# Designing a nanobody against glutamine cyclotransferase

The target is glutamine cyclotransferase from *Chryseobacterium taichungense*: MGEGWGLTYDGKNLIASDGTKNIYFLEVSDPSKMVRYISVAGNTEAYDQLNELEYHNGFIYANVWQKPIILKINPKNGEVVGKFDFTEIAKLNTKDPTNDVLNGIAFKGDHMLVTGKLWPKIYEVSIQ

The starting nanobody, numbered sequentially like the target: EVQLVESGGGLVQAGGSLRLSCVASGIDIEKRYIAWYRQPPGNERDWVATILRIKGPYADSVKGRFTVSRDNAKNTLYLQMNSLEPEDTATYYCWDLHTKIWGQGTLVTVSS

Folding the sequences together gives this model.
Amino acid sequence: MGEGWGLTYDGKNLIASDGTKNIYFLEVSDPSKMVRYISVAGNTEAYDQLNELEYHNGFIYANVWQKPIILKINPKNGEVVGKFDFTEIAKLNTKDPTNDVLNGIAFKGDHMLVTGKLWPKIYEVSIQ
Amino acid sequence: EVQLVESGGGLVQAGGSLRLSCVASGIDIEKRYIAWYRQPPGNERDWVATILRIKGPYADSVKGRFTVSRDNAKNTLYLQMNSLEPEDTATYYCWDLHTKIWGQGTLVTVSS
């Protein structure tokens, strides 16, 4: 596991990304020992550059670096089970698409809060 | 050489506050997973929190009372401990995931 890009917690394990296609699970009692990892894949697409992570209701949500998308990932096997495209919102909020990228994920109940670097607004979207 | 040096421990009354520091050298804390652990007297080491930049999960026993922050210019990670309880009495350590280096620890004693 390389440089730290993203971090979340599922109540048992730390969940970490390093800018590759892999997501790593680490025990808090011995975080130096990698418990396991998953490789994230979709039906027709390979994904890498996994960045910000948020664990919510049994799924990992991850942004892909410099892309306006958030993936919904099955933590058991790395399968992408959902994809949220924020291209239009990113266009409205980005003066420099290489620097002002989507990079913030949070949850408020069944709503996802999404923002980017230097964005003037935080967007709340329903994930149902 | 990578070093982590904790400080800020001491004696505090229950309900009080302390801020611990972890000063790093030989690494850039902004790019590292740095954790706080604690070891109560006569017990095993317990996880407190892990941070990457400004984000990090906390153990349930400290959530809402403890907050991790940092000062990148000083290459220093902080643990703000509020509403301290006697059960928080322990030696507190910071730890770097990549190098697996521990600090020497700082003792916190919470009196009733």

All structures and binding outcomes here are computed predictions, not measurements.

## Design 1

Binder Lys31 touches target Glu3, and CDR2's Leu52 lies along target residues Gly4 to Leu7. Are Lys31Arg and Leu52Val predicted to harm or help the complex?

They harm it greatly. Arg31 forms a salt bridge with target Glu3, but Val52 reaches only Leu7, and binder Thr50 and Pro57 leave target Leu14. The loop may sit less snugly, though neither substitution can be blamed alone.

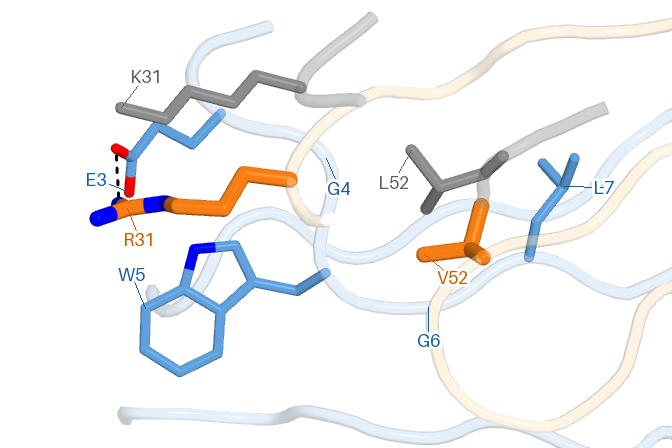
Lys31Arg and Leu52Val beside target Glu3 to Leu7, with old side chains gray, new ones orange and target residues blue. The close-ups each come from a single predicted structure, whose polar contacts are dashed; a bond that most other predictions lack is treated as absent in the text.

## Design 2

Binder Gly56 in CDR2 grazes target Leu7, while Lys100 in CDR3 rests against target Ser32. Which way does predicted binding move with Gly56Asn and Lys100Gly?

Sharply downward. No reliable complex emerges, so there are no contacts to explain the result. Removing one glycine and adding another might disturb either loop's shape.

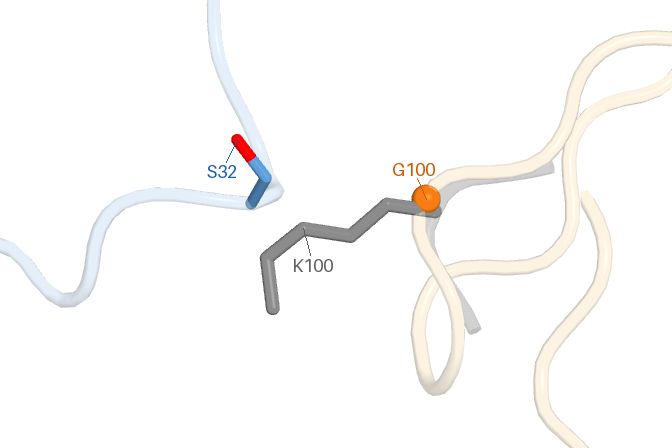
Lys100Gly near target Ser32, overlaid on the parent's pose.

## Design 3

In CDR2, binder Thr50 meets target Leu14, and Leu52 covers target Gly4 to Leu7. What is the predicted outcome of Thr50Arg with Leu52Phe?

A large reduction, with no trustworthy binding arrangement. Both replacements are bulkier, and arginine would bring charge to a nonpolar patch, so crowding or buried charge could be responsible.

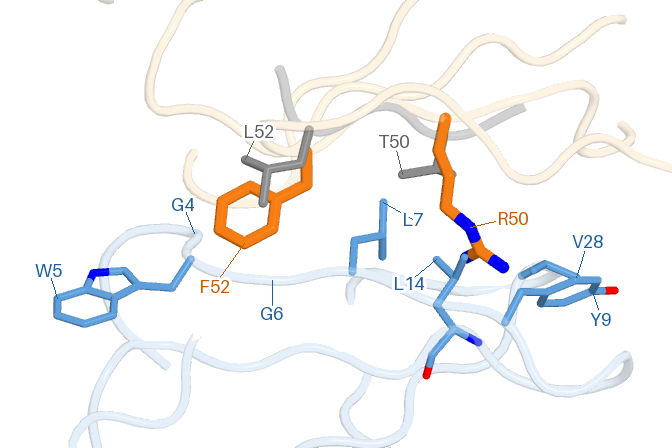
Thr50Arg and Leu52Phe overlaid on the parent's pose, near target Gly4 to Leu7, Tyr9, Leu14 and Val28.

## Design 4

Binder Tyr33 in CDR1 contacts target Met1, Gly4, Leu7 and Ala16 and hydrogen-bonds to the backbone of Gly6 and Ser17. Binder Pro57 touches target Leu7, Tyr9 and Leu14. With Tyr33Phe and Pro57Val, would the modelled complex be more or less stable?

More stable, and this becomes the parent sequence. Phe33 keeps the ring contacts without the hydrogen bonds, and Val57 lies along target Leu7, Thr8 and Tyr9. Binder Trp47 picks up target Leu14, while binder Arg53 switches its salt bridge from target Glu52 to Glu3. Valine may suit this strand better than rigid proline, but the credit belongs to the pair.

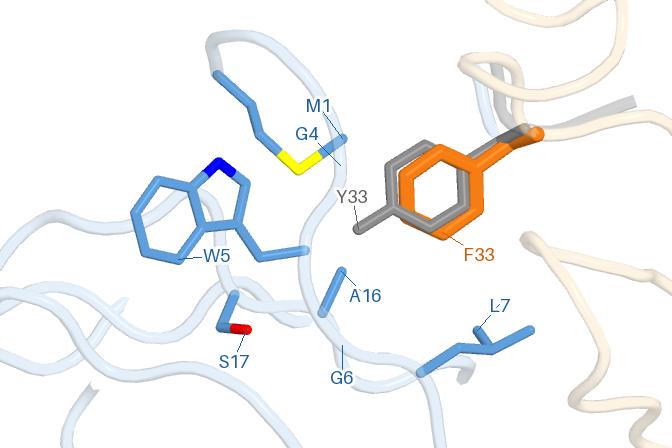
Tyr33Phe among target Met1, Gly4 to Leu7, Ala16 and Ser17.

## Design 5

Binder Val57 sits against target Leu7 to Tyr9, and Lys100 now only brushes target Ser32. Do Val57Trp and Lys100Thr enhance predicted binding?

No, they reduce it severely, leaving no dependable model of the complex. Tryptophan may be too large here, although this is also another setback involving a shorter, uncharged residue at binder position 100.

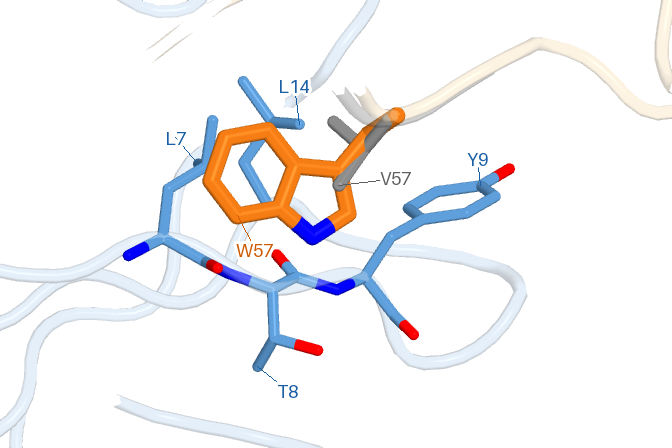
Val57Trp overlaid on the parent's pose, near target Leu7, Thr8, Tyr9 and Leu14.

## Design 6

Binder Leu52 spans target Gly4 to Leu7, whereas nearby Ile54 has no lasting target contact. How do Leu52Gly and Ile54Ser alter the predicted interaction?

They enhance it, giving a new parent sequence. Gly52 hardly reaches target Leu7, but Ser54 hydrogen-bonds to target Glu52. Binder Phe33 spreads onto target Trp5 and Gly6, and binder Lys31 makes a backbone hydrogen bond with target Gly4. Plausibly, serine's hydroxyl suits the acidic neighbor while CDR1 takes over surface that leucine vacates.

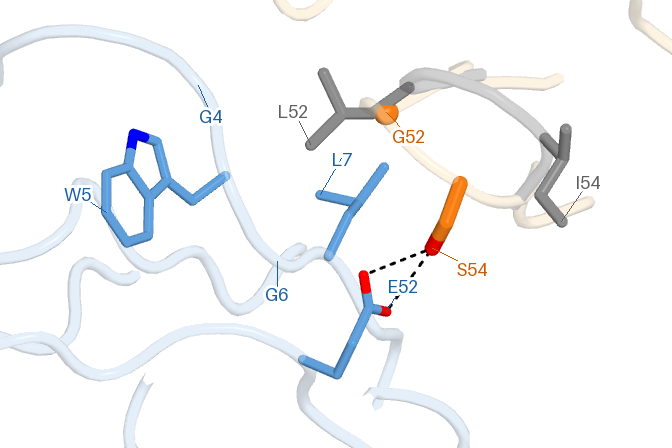
Leu52Gly and Ile54Ser with target Gly4 to Leu7 and Glu52.

## Design 7

Binder Glu30 in CDR1 skims target Gly4, and Thr99 in CDR3 makes no consistent contact. Are Glu30Ile and Thr99Ser expected to be harmful or helpful?

Neither; they are roughly neutral, and the parent sequence stays. Ile30 remains marginal and Ser99 still has no steady partner, so both positions probably lie outside the working interface.

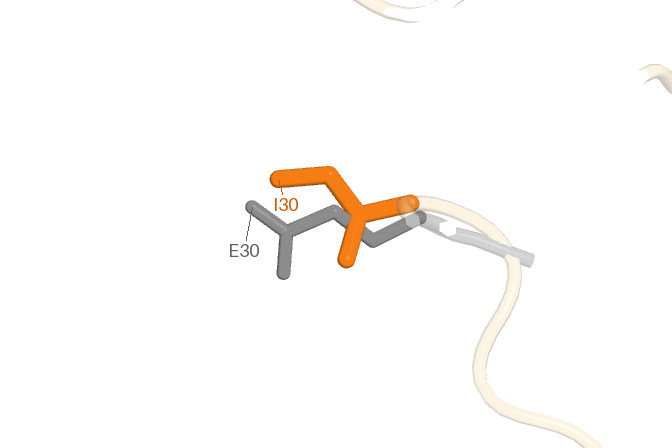
Glu30Ile, with no target residue near enough to be drawn.

## Design 8

Binder Thr50 nestles against target Leu7 and Leu14, while Ile51 just reaches Leu7. In which direction do Thr50Leu and Ile51Thr move computed binding?

Steeply downward. Leu50 keeps the same partners and Thr51 loses its slight contact. In CDR3, Trp95 and Leu97 leave target Leu26, and His98 loses its hydrogen bond to target Gly2. These distant losses suggest that altering the base of CDR2 shifts the whole binder.

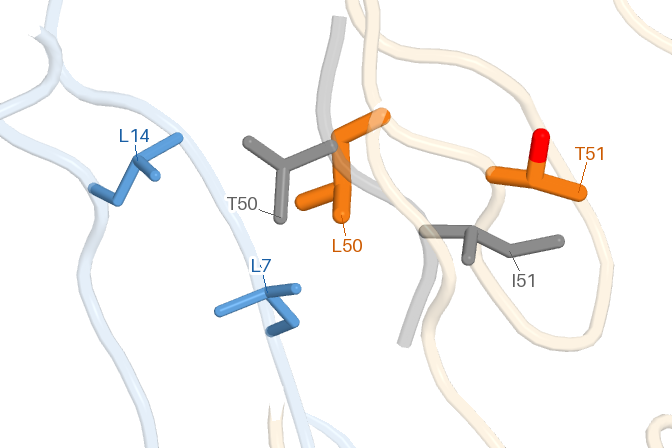
Thr50Leu and Ile51Thr beside target Leu7 and Leu14.

## Design 9

Binder Arg53 forms a salt bridge with target Glu3 and leans on Trp5; binder His98 hydrogen-bonds to the backbone of target Gly2. What binding outcome is predicted for Arg53Gly with His98Asn?

No meaningful shift, so neither is kept. Gly53 makes only glancing contact, while Asn98 bonds to the backbone of target Met1 and Gly2. Either the salt bridge contributes little or asparagine compensates.

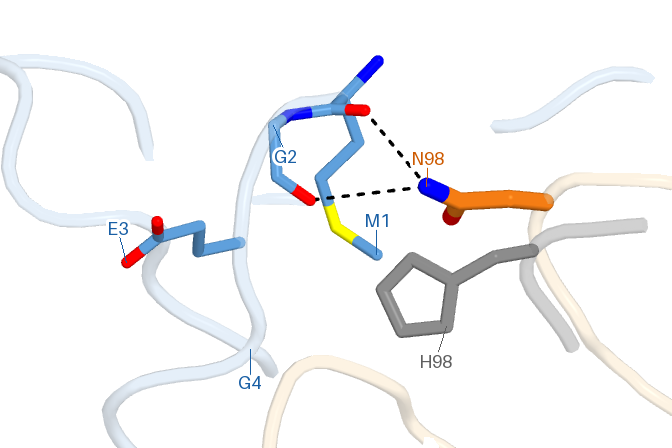
His98Asn beside target Met1 to Gly4.

## Design 10

Binder Leu97 touches target Met1 and Leu26, and Lys100 hydrogen-bonds to the backbone of target Pro31. Would Leu97Glu and Lys100Arg make the predicted complex more or less stable?

It is about equally stable, and the parent sequence is retained. Glu97 keeps leucine's partners, and Arg100 bonds to the backbone of target Ser32 and Lys33. Arginine likely fills lysine's role as a long hydrogen-bond donor.

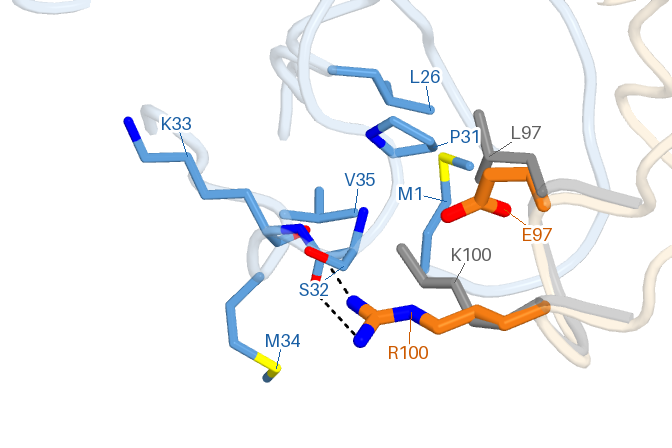
Leu97Glu and Lys100Arg with target Met1, Leu26 and Pro31 to Val35.

## Design 11

Binder Ile51 is at the fringe of target Leu7, and Arg53 engages target Glu3 and Trp5. Do Ile51Phe and Arg53Phe enhance modelled binding?

No, they reduce it. Phe51 remains peripheral, while Phe53 contacts target Trp5 and bonds to it backbone to backbone. The salt bridge disappears, but design 9 tolerates that loss, so aromatic bulk at either position is a likelier cause.

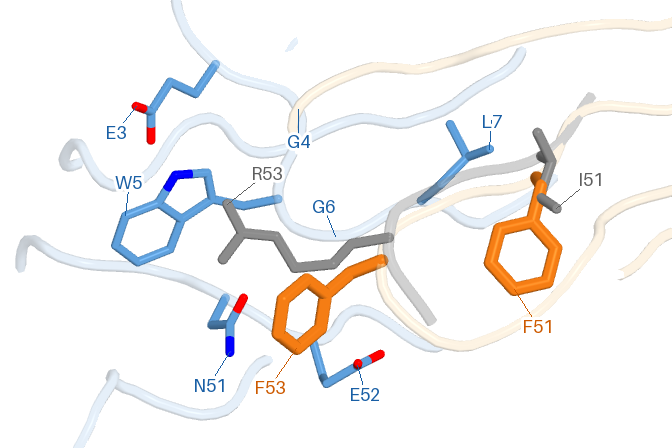
Ile51Phe and Arg53Phe near target Glu3 to Leu7, Asn51 and Glu52.

## Design 12

Binder Phe33 covers target Met1, Gly4 to Leu7 and Ala16, and Arg53 pairs with target Glu3 beside Trp5. How do Phe33Tyr and Arg53Gly change the predicted interaction?

They leave it essentially unaltered and are not adopted. Tyr33 adds hydrogen bonds to the backbone of target Trp5, Gly6 and Ser17, while Gly53 gives up the salt bridge. The ring at binder position 33 appears to matter more than its hydroxyl.

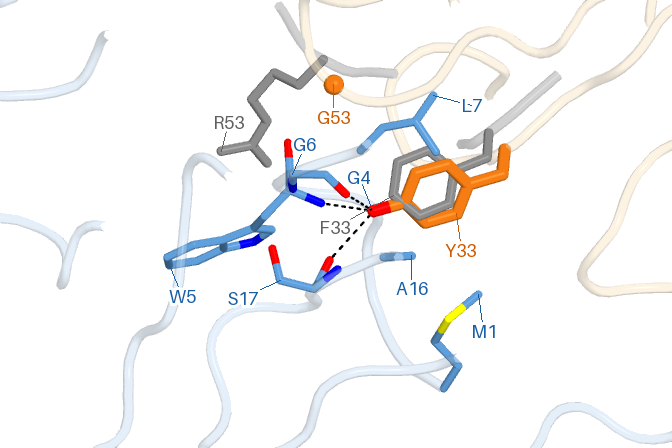
Phe33Tyr and Arg53Gly with target Met1, Gly4 to Leu7, Ala16 and Ser17.

## Design 13

Binder Val57 lines target Leu7 to Tyr9, and Tyr58 lightly touches Tyr9. Do Val57Leu and Tyr58His harm or help the modelled complex?

Neither, so the parent sequence stands. Leu57 keeps valine's partners, and His58 has no steady contact. This strand seems to accept either moderately sized aliphatic side chain.

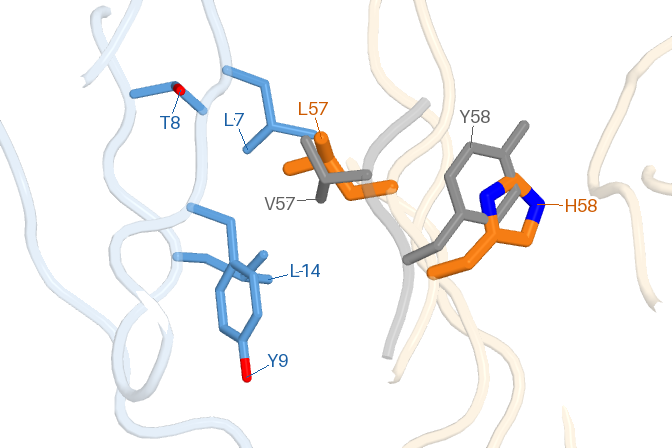
Val57Leu and Tyr58His near target Leu7, Thr8, Tyr9 and Leu14.

## Design 14

Binder Thr50 contacts target Leu7 and Leu14. Binder Lys55 makes a salt bridge with target Glu54 and a hydrogen bond to the backbone of Leu53. Where does predicted binding go with Thr50Gly and Lys55Leu?

Far downward. Gly50 scarcely meets target Leu7, and Leu55 only brushes target Glu52 and Ile105. Glycine probably leaves a gap over the leucines, while leucine's side chain cannot replace lysine's polar bonds.

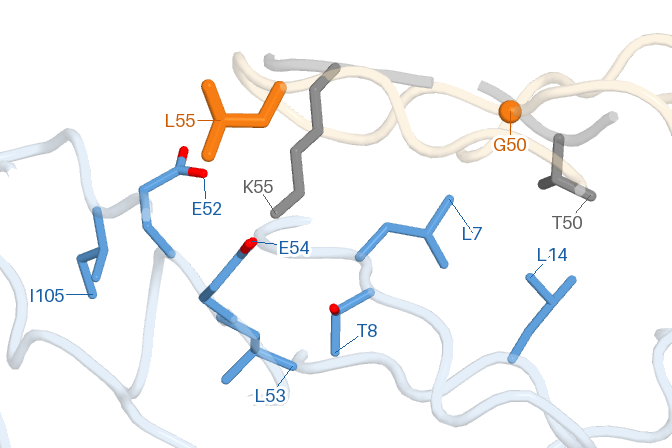
Thr50Gly and Lys55Leu with target Leu7, Thr8, Leu14, Glu52 to Glu54 and Ile105.

## Design 15

Binder Thr50 sits on target Leu7 and Leu14, with Tyr58 at the edge of target Tyr9. What is the computed outcome of Thr50Ser with Tyr58Arg?

A reduction. Ser50 only grazes the leucines, Arg58 stays marginal, and binder Trp95 leaves target Leu26. Threonine's methyl group may be needed to fill this nonpolar spot, although arginine could also contribute to the decline.

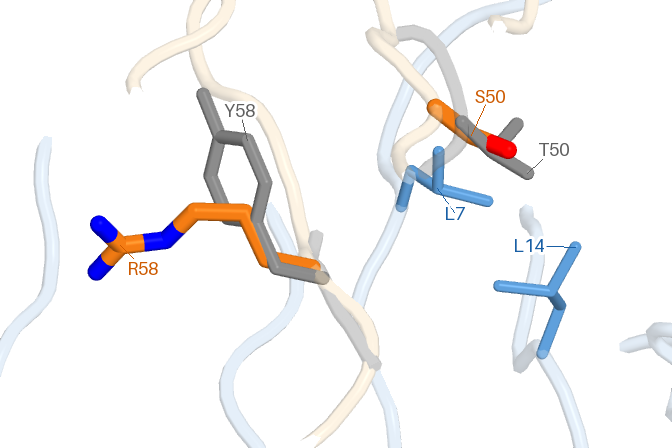
Thr50Ser and Tyr58Arg with target Leu7 and Leu14.

## Design 16

Binder Lys31 has a salt bridge with target Glu3 and a backbone bond with Gly4; binder Lys55 holds target Leu53 and Glu54. Would Lys31Gly and Lys55Asn leave the modelled complex more or less stable?

About equally stable, so neither is carried forward. Gly31 preserves the backbone bond, and Asn55 hydrogen-bonds to the backbone of target Leu7. Both salt bridges look dispensable, perhaps provided that binder position 55 still offers a polar group.

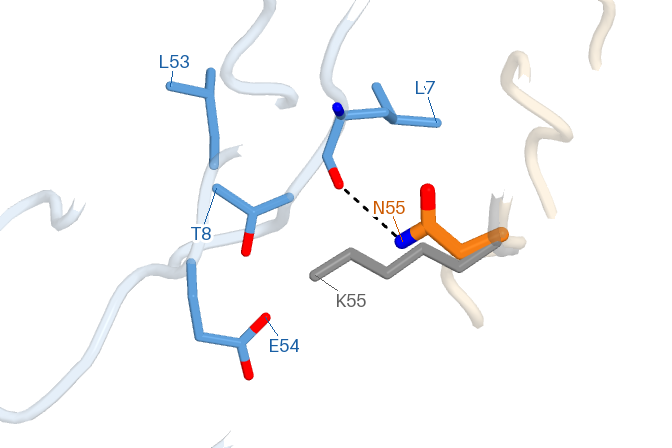
Lys55Asn near target Leu7, Thr8, Leu53 and Glu54.

## Design 17

Binder Arg53 contacts target Glu3 and Trp5, while Trp95 in CDR3 lies against target Leu26 and Pro31. Are Arg53Leu and Trp95Lys predicted to enhance binding?

No, they reduce it. Leu53 retains only target Trp5, and Lys95 only Pro31; binder Leu97 also leaves target Leu26. Lysine probably covers this nonpolar patch poorly, though a hydrophobic residue at binder position 53 also accompanies the decline in design 11.

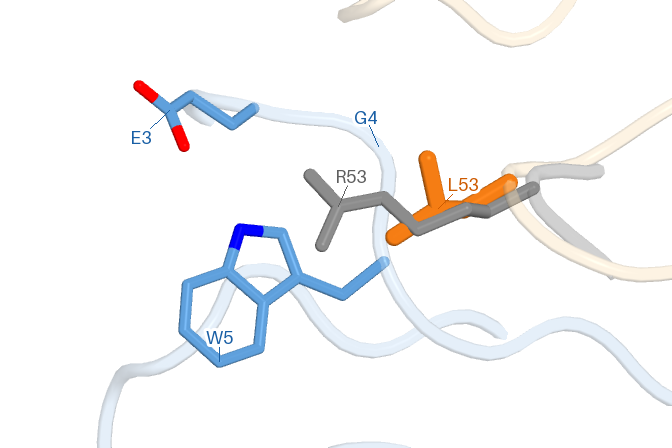
Arg53Leu beside target Glu3, Gly4 and Trp5.

## Design 18

Binder Tyr58 makes slight contact with target Tyr9, and Leu97 meets target Met1 and Leu26. How do Tyr58Phe and Leu97Phe affect the computed interaction?

They leave it about the same, and the parent sequence remains. Phe58 stays peripheral. Phe97 reaches target Leu14, Leu26 and Pro31, but binder Trp95 loses Leu26, suggesting that contacts are merely redistributed.

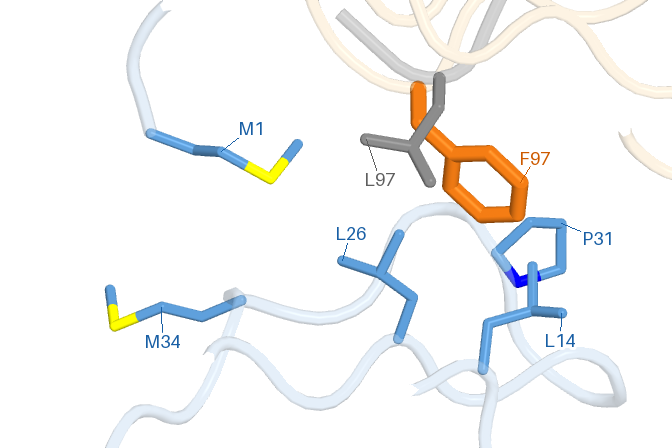
Leu97Phe among target Met1, Leu14, Leu26, Pro31 and Met34.

## Design 19

Binder Phe33 lies over target Met1, Gly4 to Leu7 and Ala16, while Gly52 is just within reach of Leu7. Are Phe33Tyr and Gly52Leu predicted to be harmful or helpful?

Neither, and they are not kept. Tyr33 regains hydrogen bonds to the backbone of target Gly6 and Ser17, and Leu52 again covers Gly4 to Leu7, though binder Ser54 loses its bond to target Glu52. Since both starting residues return without evident cost, Val57 and Ser54 may account for much of the earlier gains.

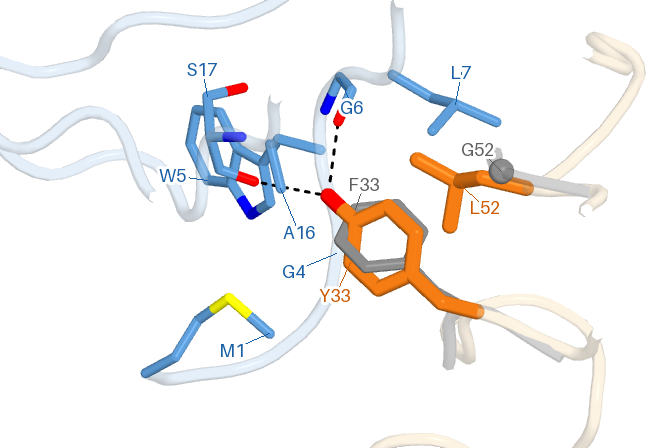
Phe33Tyr and Gly52Leu with target Met1, Gly4 to Leu7, Ala16 and Ser17.

## What the target wants

Design 6 is the best overall, carrying Tyr33Phe, Leu52Gly, Ile54Ser and Pro57Val. Its predicted binding is far better than that of the starting nanobody, with moderate confidence in the interface.

Its sequence: EVQLVESGGGLVQAGGSLRLSCVASGIDIEKRFIAWYRQPPGNERDWVATIGRSKGVYADSVKGRFTVSRDNAKNTLYLQMNSLEPEDTATYYCWDLHTKIWGQGTLVTVSS

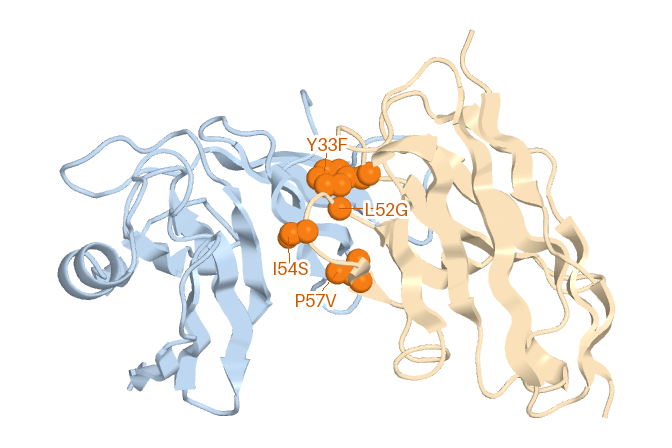
The final complex, with the target pale blue, the binder pale orange and side chains that differ from the start as orange spheres.

Because substitutions come in pairs, the preferences of single positions are inferences. The predictions favor a binder that covers the target's exposed nonpolar strands with well-fitted side chains: an aromatic ring at binder position 33 over target Gly4 to Leu7 and Ala16, threonine at 50 against Leu7 and Leu14, valine or leucine at 57 along Leu7 to Tyr9, and tryptophan at 95 on Leu26 and Pro31. The binder's framework residues Tyr37, Trp47 and Trp102, never varied, extend this surface.

Around that core, the models favor serine at binder position 54 near target Glu52, a polar side chain at 55, and lysine or arginine at 100 reaching the target's backbone. Individual salt bridges seem expendable, and binder positions 30, 97, 98 and 99 tolerate the changes tried.

The predictions argue against replacing binder Thr50, Ile51, Gly56 or Trp95. They also caution against valine or phenylalanine at 52, large hydrophobic residues at 53 or 55, tryptophan at 57, and short side chains at 100.